# Reshaping a nanobody interface on ribosomal protein bS16

The starting design is a 125-residue nanobody that meets its target, the bacterial small ribosomal subunit protein bS16, mainly through its CDR3 loop. All structures and binding outcomes here come from computation, not experiment.

Target sequence: MLKLRLTRLGRKKQPVYRIVAMEALGKRDGKAVAYLGTFNPLFAENQVKVNEEEVLKFLSNGAQPTQTVKSLLVKTGTWAKFEESKRK

Starting nanobody: DVQLVESGGGLVQPGGSLRLSCAASGRTLSDIHNGWFRQAPGKAREFVVAINRKGKTKDAVSLEGRFTISRDNAKNTVYLQINSLRPEDTAVYYCASGFNLDEDNEDSPPVYIYWGQGTLVTVSS

Predicted complex (target, then binder):
């Protein structure tokens, strides 16, 4: 089972994260299957960048986001598109 | 969605004290990590203090213990107590909250995804 999760990117004291697809049983610093975006929580604007097409592909194939990733996808509007894609 | 609203900022004299409040709606604050950050003019936003779901706190060492976080679960509100105020403490103070980086590891660092609009604290003579 694939999960969509954050991994730490950058040096200590710089909270910059990458959104990745990763096997659920792997360690958090294990090998990512895909790189799906970035999150910079200290930015005033444009904190989240996502590869929306790839994210939607993984979601449609059953990948499970963490609470944090889901919240970020809600912020970008990507989650709403996923929910819409499930109609009929 | 979590909404955070800070209050209690204002003009204070050096050596004084101030308590900031952060009221939350949309989620119970005791279910997530909470923290305070600040941003002085022309500087990057910096960590001040945090409290986890179990009530354990962590503060920035450079602030010399002058900043204390607390949480009132009945009011769904987090507080920042600032003592011995100095002019360098002048900043916009932000309440923030979020989940652990690793959901399955409570000891993993928090990732702050919800932010308030900030409250200004000005310290002047």
């Amino acid at each position: 089972m694939l999960k969509l999760r954050l991994t730490r990117l950058g040096r200590k004291k710089q909270p910059v994260y990458r959104i990745v697809a990763m096997e659920a049983l792997g360690k958090r610093d294990g090998k990512a299957v895909a790189y799906l975006g970035t999150f910079n929580p200290l930015f005033a604007e444009n904190q989240v960048k996502v590869n929306e097409e790839e994210v939607l592909k993984f979601l449609s194939n059953g990948a499970q986001p963490t609470q944090t990733v889901k919240s970020l996808l809600v912020k970008t509007g990507t989650w709403a598109k996923f929910e819409e894609s499930k109609r009929k | 969605d979590v909404q955070l609203v800070e209050s209690g900022g204002g003009l204070v004299q050096p050596g004084g004290s101030l308590r900031l409040s952060c009221a939350a709606s949309g989620r119970t604050l005791s279910d997530i990590h909470n923290g305070w950050f600040r941003q002085a003019p022309g500087k990057a936003r910096e960590f001040v203090v945090a409290i986890n779901r179990k009530g354990k706190t962590k503060d920035a060492v450079s602030l010399e213990g002058r900043f204390t976080i607390s949480r009132d679960n009945a009011k769904n509100t987090v507080y920042l107590q600032i003592n011995s105020l100095r002019p360098e403490d002048t900043a916009v103070y932000y309440c923030a909250s979020g989940f652990n980086l690793d959901e399955d590891n409570e000891d993993s660092p928090p990732v702050y995804i919800y932010w308030g609009q900030g409250t200004l604290v000005t310290v002047s003579s």

Residues are numbered sequentially along each chain, not by an antibody scheme. The nanobody's CDR3 lies across the target's strand residues Leu6, Tyr17 and Phe39 and a helical stretch from Gln67 to Lys75. From the framework, Phe37 and Trp115 meet the target's Leu42, and Trp115 also reaches Pro41. Each step mutates the working design, the best so far, and is compared with it.

## CDR3 across the strands and helix

Step 1, L101D, replaces a leucine that rests against the target's Leu6 and Tyr17. In this variant, predicted recognition of the target is poorer. Asp101 forms a salt bridge with the target's Arg28, which apparently does not repay the lost nonpolar contact. Leucine stays.

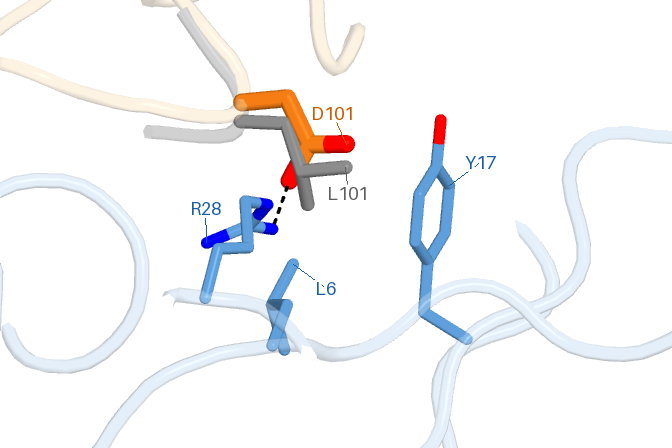
L101D near the target's Leu6, Tyr17 and Arg28, with the old side chain gray, the new one orange and target residues blue. Dashes in these pictures mark polar contacts in a single prediction; the description keeps to bonds found in a majority of the models.

Step 2 is I113W. Ile113 contacts the target's Phe39, Thr68 and Leu72, and its backbone hydrogen-bonds to Lys75. Modelled binding suffers badly. No reliable pose emerges, probably because the indole is too large for this space, and the mutation is dropped.

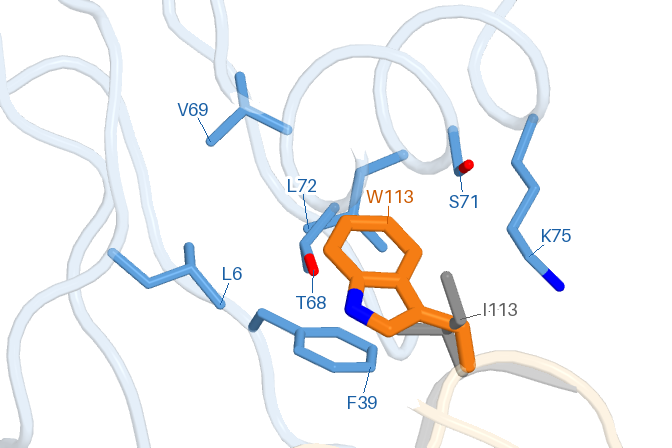
I113W laid onto the earlier pose, among the target's Phe39, Thr68, Leu72 and Lys75.

Step 3, Y112W+I113V, changes the same isoleucine along with a tyrosine that grazes the target's Phe39 and Pro41. The pair is predicted to strengthen the association, and both mutations enter the working design. Trp112 remains peripheral, Val113 keeps the backbone bond but shows less side-chain contact, and the binder's Tyr114 now leans on the target's Ser71. The loop may settle better, though neither mutation can be credited alone.

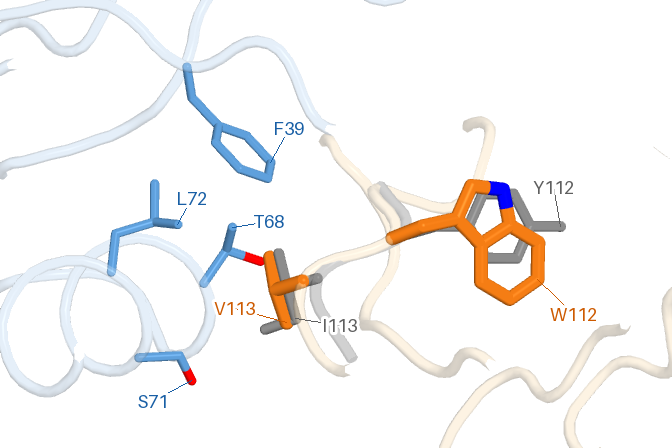
Y112W+I113V with the target's Phe39, Thr68, Ser71 and Leu72.

Step 4, L101G, removes the side chain that covers the target's Leu6 and Tyr17. The model estimates that this greatly diminishes binding. Gly101 makes no lasting contact, and the binder's Glu103 no longer nestles against the target's Gln67. Leu101, which is retained, may both cover the patch and steady the loop.

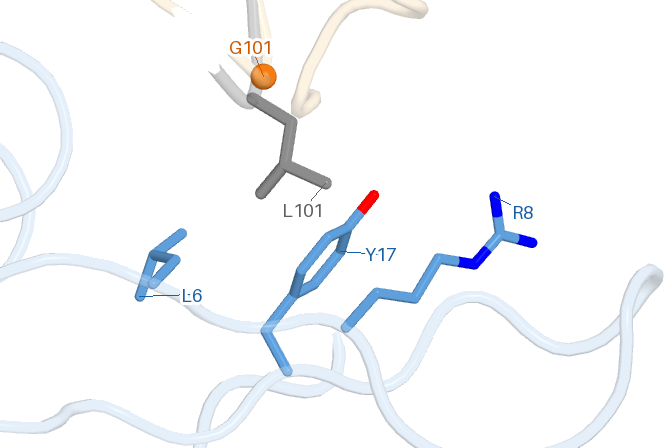
L101G beside the target's Leu6, Arg8 and Tyr17.

Step 5, L101G+V111T, also alters a valine that touches the target's Leu6, Tyr17, Phe39 and Thr68. This sequence is expected to bind far more loosely and is discarded. The model cannot place it with confidence. A hydroxyl may suit this largely nonpolar site poorly, but L101G is already costly alone.

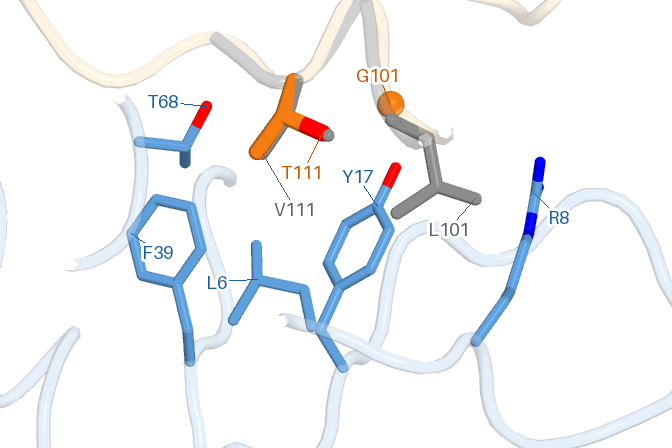
L101G+V111T with the target's Leu6, Tyr17, Phe39 and Thr68.

## Along Gln67, Thr68 and Ser71 of the target

Step 6, F99W, enlarges a ring that lies against the target's Gln67 and Thr68. Predicted affinity holds roughly steady. Trp99 keeps both contacts and adds a hydrogen bond to Gln67, while the binder's Tyr114 loses its bond to Ser71. Gain and loss may cancel, and Phe99 stays.

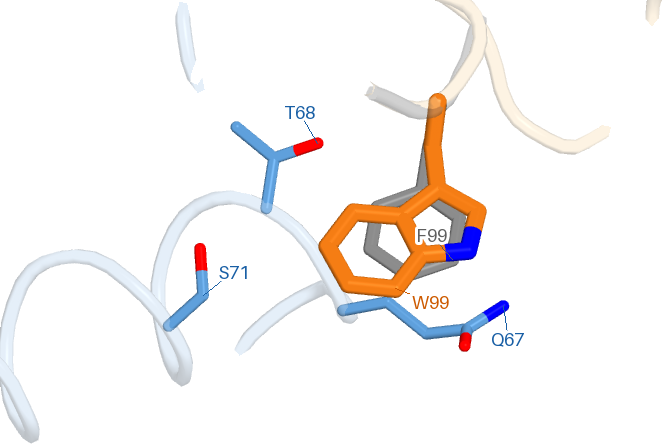
F99W next to the target's Gln67, Thr68 and Ser71.

Step 7, F99L+P110E, changes that phenylalanine and a proline that only brushes the target's Tyr17. Computed recognition is much poorer, so neither mutation is kept. The complex has no dependable pose. Losing the flat ring, or the proline's restraint on the loop, could each be responsible.

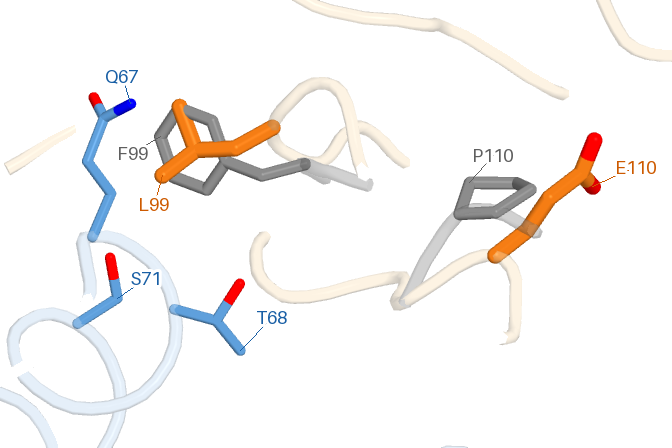
F99L+P110E laid onto the earlier pose, near the target's Gln67, Thr68 and Ser71.

Step 8 is V111K+Y114N. Val111 sits among the target's Leu6, Tyr17, Phe39 and Thr68, while Tyr114 touches and hydrogen-bonds to Ser71. Predicted binding suffers severely, and the pair is set aside. No convincing pose is found. Burying a lysine among nonpolar groups is a plausible cause, although the ring at 114 disappears too.

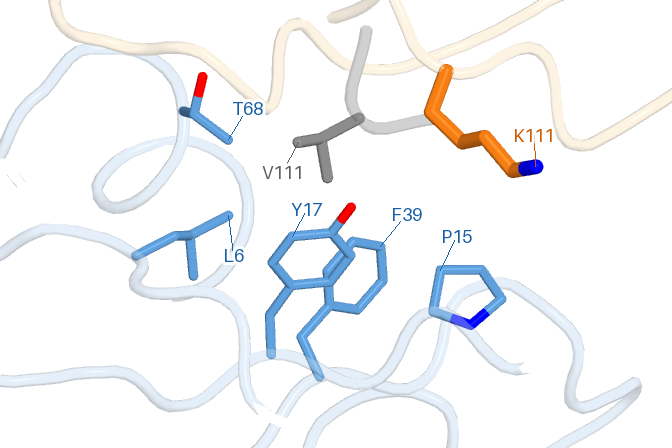
V111K among the target's Leu6, Tyr17, Phe39 and Thr68.

Step 9, Y114F, takes just the hydroxyl from the tyrosine bonded to the target's Ser71. In the model this strengthens the association, and Phe114 joins the working design. The ring still rests on Ser71, which now hydrogen-bonds to the binder's Asp1. The hydroxyl seems dispensable, perhaps because another partner can satisfy the serine.

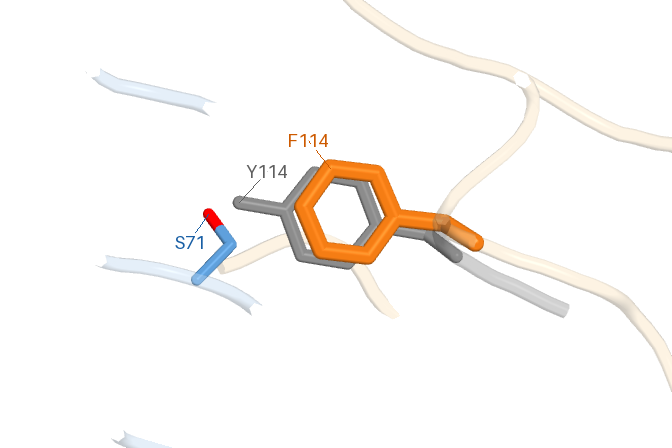
Y114F beside the target's Ser71.

Step 10 is F99Y+E103T. Phe99 lies on the target's Gln67 and Thr68, and Glu103 touches Thr66 and hydrogen-bonds to the Gln67 backbone. The model estimates sharply diminished binding, so the working design stands. Tyr99 preserves the ring contacts, but Thr103 loses hold of the target and the Asp1 bond to Ser71 disappears. Threonine is probably too short, though the tyrosine may share the blame.

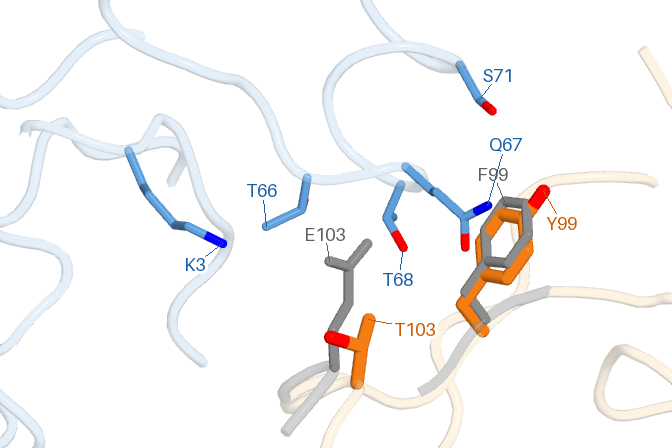
F99Y+E103T with the target's Thr66, Gln67, Thr68 and Ser71.

## CDR1 and the neighboring CDR3 surface

Step 11, R27T, replaces a CDR1 arginine that makes only glancing contact with the target's Gln67. This sequence is predicted to bind much more loosely and is not adopted. Its placement becomes uncertain, an effect that so slight a contact does not explain.

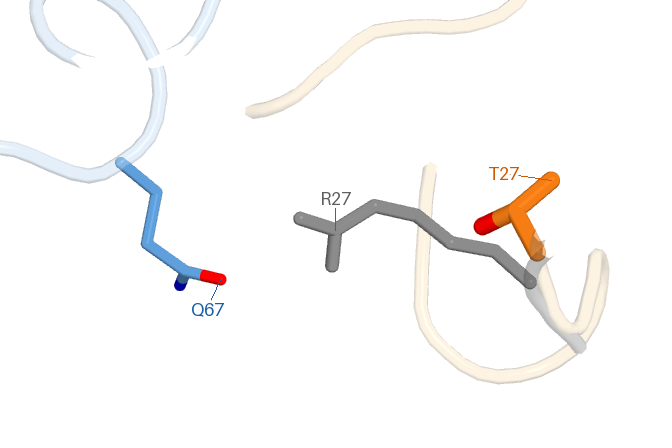
R27T laid onto the earlier pose, near the target's Gln67.

Step 12, L101M+F114S, changes the leucine over the target's Leu6 and Tyr17 and the ring on Ser71. Computed affinity goes down steeply, and both original residues stay. Met101 keeps Tyr17 but trades Leu6 for Thr7 and Arg8, while Ser114 merely skims Lys75. Losing the ring may be the larger cost, but the two effects are not separated.

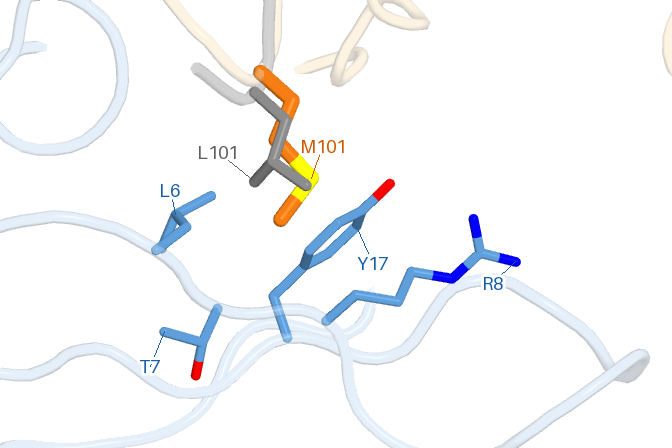
L101M with the target's Leu6, Thr7, Arg8 and Tyr17.

Step 13, L29I, alters a CDR1 residue with no persistent target contact. Predicted recognition is essentially intact. Ile29 also stays clear of the target, which may explain the tolerance. The binder's Val113, which touches the target's Phe39 and Leu72 in the current working design, loses those contacts without evident cost. Leu29 is retained.

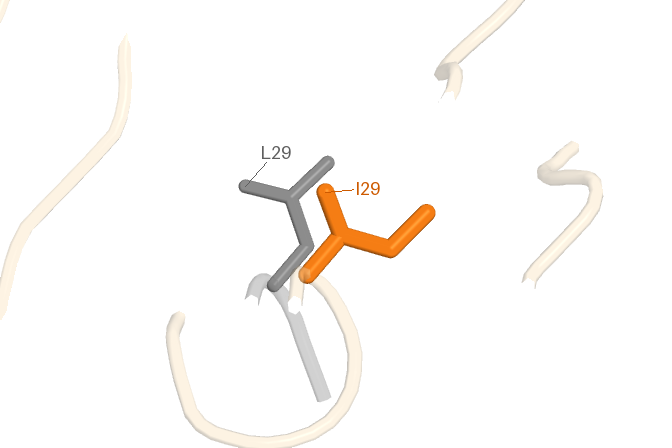
L29I, with no target residue close enough to be drawn.

Step 14, F99D+F114R, replaces the rings that meet the target's Gln67, Thr68 and Ser71. Modelled binding suffers heavily, and the pair is rejected. No trustworthy pose remains, suggesting that charged groups cannot replace at least one of these broad surfaces, even against polar residues.

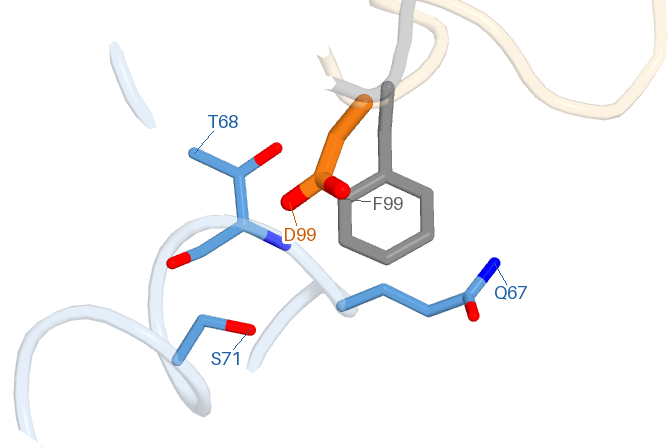
F99D laid onto the earlier pose, by the target's Gln67, Thr68 and Ser71.

Step 15 is V113E. Val113 now contacts the target's Phe39, Leu72 and Lys75 and bonds to that lysine through its backbone. The mutation is predicted to weaken the association greatly and is dropped. The model settles on no clear pose. Despite the nearby lysine, a carboxylate is probably costly to bury beside Phe39 and Leu72.

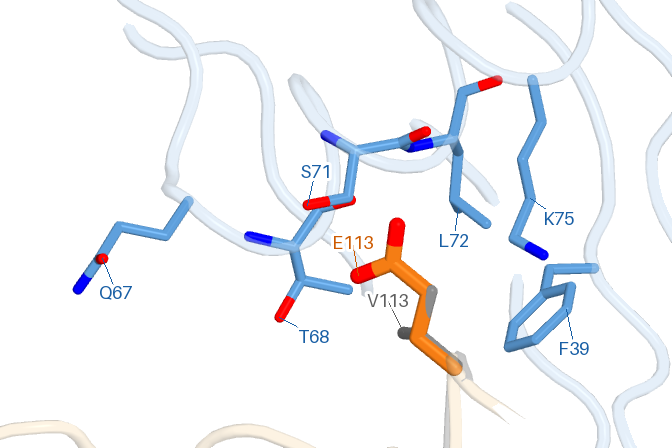
V113E laid onto the earlier pose, among the target's Phe39, Leu72 and Lys75.

Step 16, F99Y+V111I, changes the ring on the target's Gln67 and Thr68 and the valine touching Leu6, Tyr17, Phe39 and Thr68. The model estimates diminished binding, so neither mutation is carried forward. Tyr99 keeps its contacts, while Ile111 loses Leu6. The extra carbon may disturb a close fit, though the new hydroxyl could also contribute.

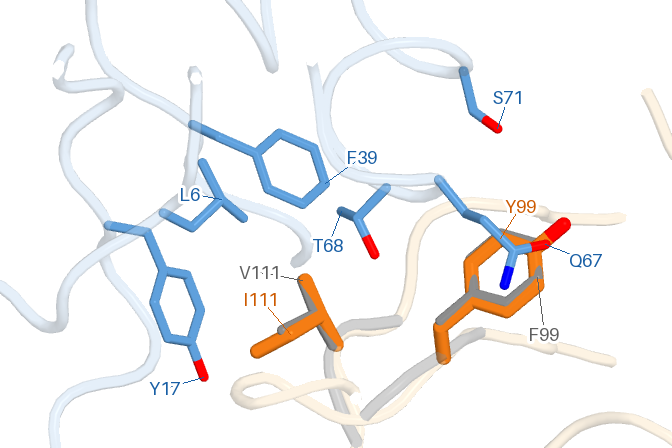
F99Y+V111I with the target's Leu6, Tyr17, Phe39, Gln67 and Thr68.

Step 17, R27E, reverses the charge of the arginine that grazes the target's Gln67. This sequence is expected to bind far more loosely, so Arg27 stays. Its pose is again unreliable. Since neutral threonine also fares badly, the arginine may support the binder's loop conformation, but the contacts offer no explanation.

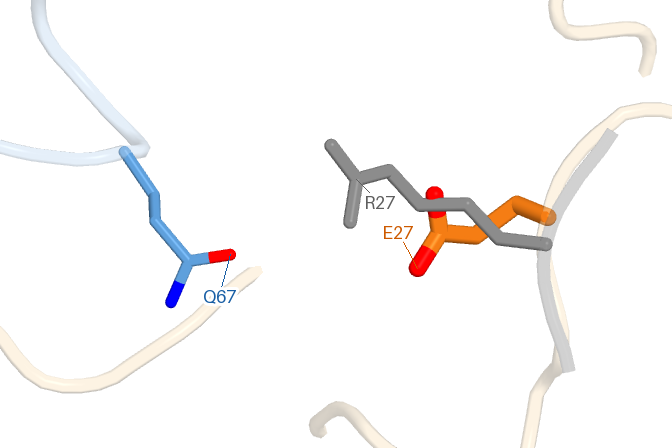
R27E laid onto the earlier pose, near the target's Gln67.

Step 18, V113G, removes the side chain that meets the target's Phe39, Leu72 and Lys75. Predicted affinity goes down sharply, and valine is kept. The backbone bond to Lys75 survives, but the side-chain contacts vanish, as does the bond from the binder's Asp1 to Ser71. Glycine probably leaves a gap and loosens the loop.

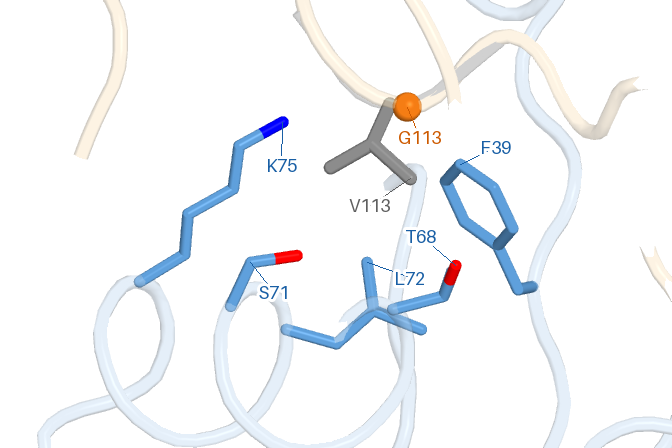
V113G with the target's Phe39, Leu72 and Lys75.

## The interface as a whole

The best design carries Y112W+I113V+Y114F. It is predicted to bind far better than the start, with moderate confidence in the modelled interface.

Final nanobody: DVQLVESGGGLVQPGGSLRLSCAASGRTLSDIHNGWFRQAPGKAREFVVAINRKGKTKDAVSLEGRFTISRDNAKNTVYLQINSLRPEDTAVYYCASGFNLDEDNEDSPPVWVFWGQGTLVTVSS

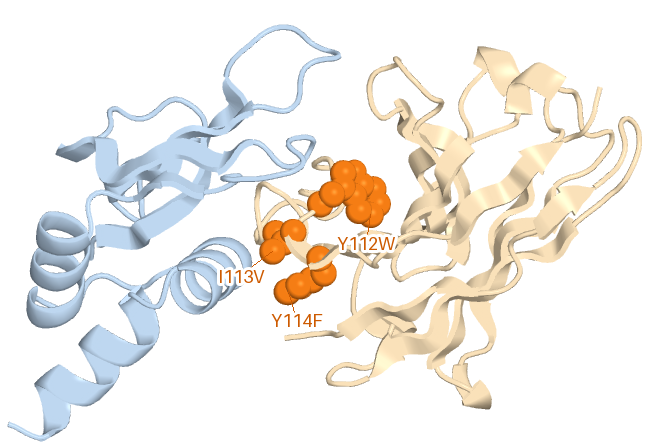
The final complex, with the target pale blue, the binder pale orange and the side chains that differ from the start as orange spheres.

The predictions favor close-fitting nonpolar side chains over the target's Leu6, Tyr17, Phe39 and Leu72: leucine at binder position 101, valine at 111 and a compact branched residue at 113. Position 113 also supplies a backbone hydrogen bond to Lys75, and its valine is favored in combination with Trp112.

Along the target's helix, they favor phenylalanine or tryptophan at 99 against Gln67 and Thr68, and phenylalanine at 114 against Ser71, with Asp1 as that serine's hydrogen-bond partner. They also support keeping Glu103, which reaches the Gln67 backbone, and Arg27, despite its slight contact. The framework's Phe37 and Trp115 cover the target's Leu42 but are never varied.

The predictions disfavor acidic residues or glycine at 101 and 113, tryptophan at 113, and variants that give up the ring at 99 or 114, although those rings are only removed alongside other mutations. On this target, a new salt bridge or hydrogen bond is no assurance of better modelled binding, especially when it costs nonpolar contact.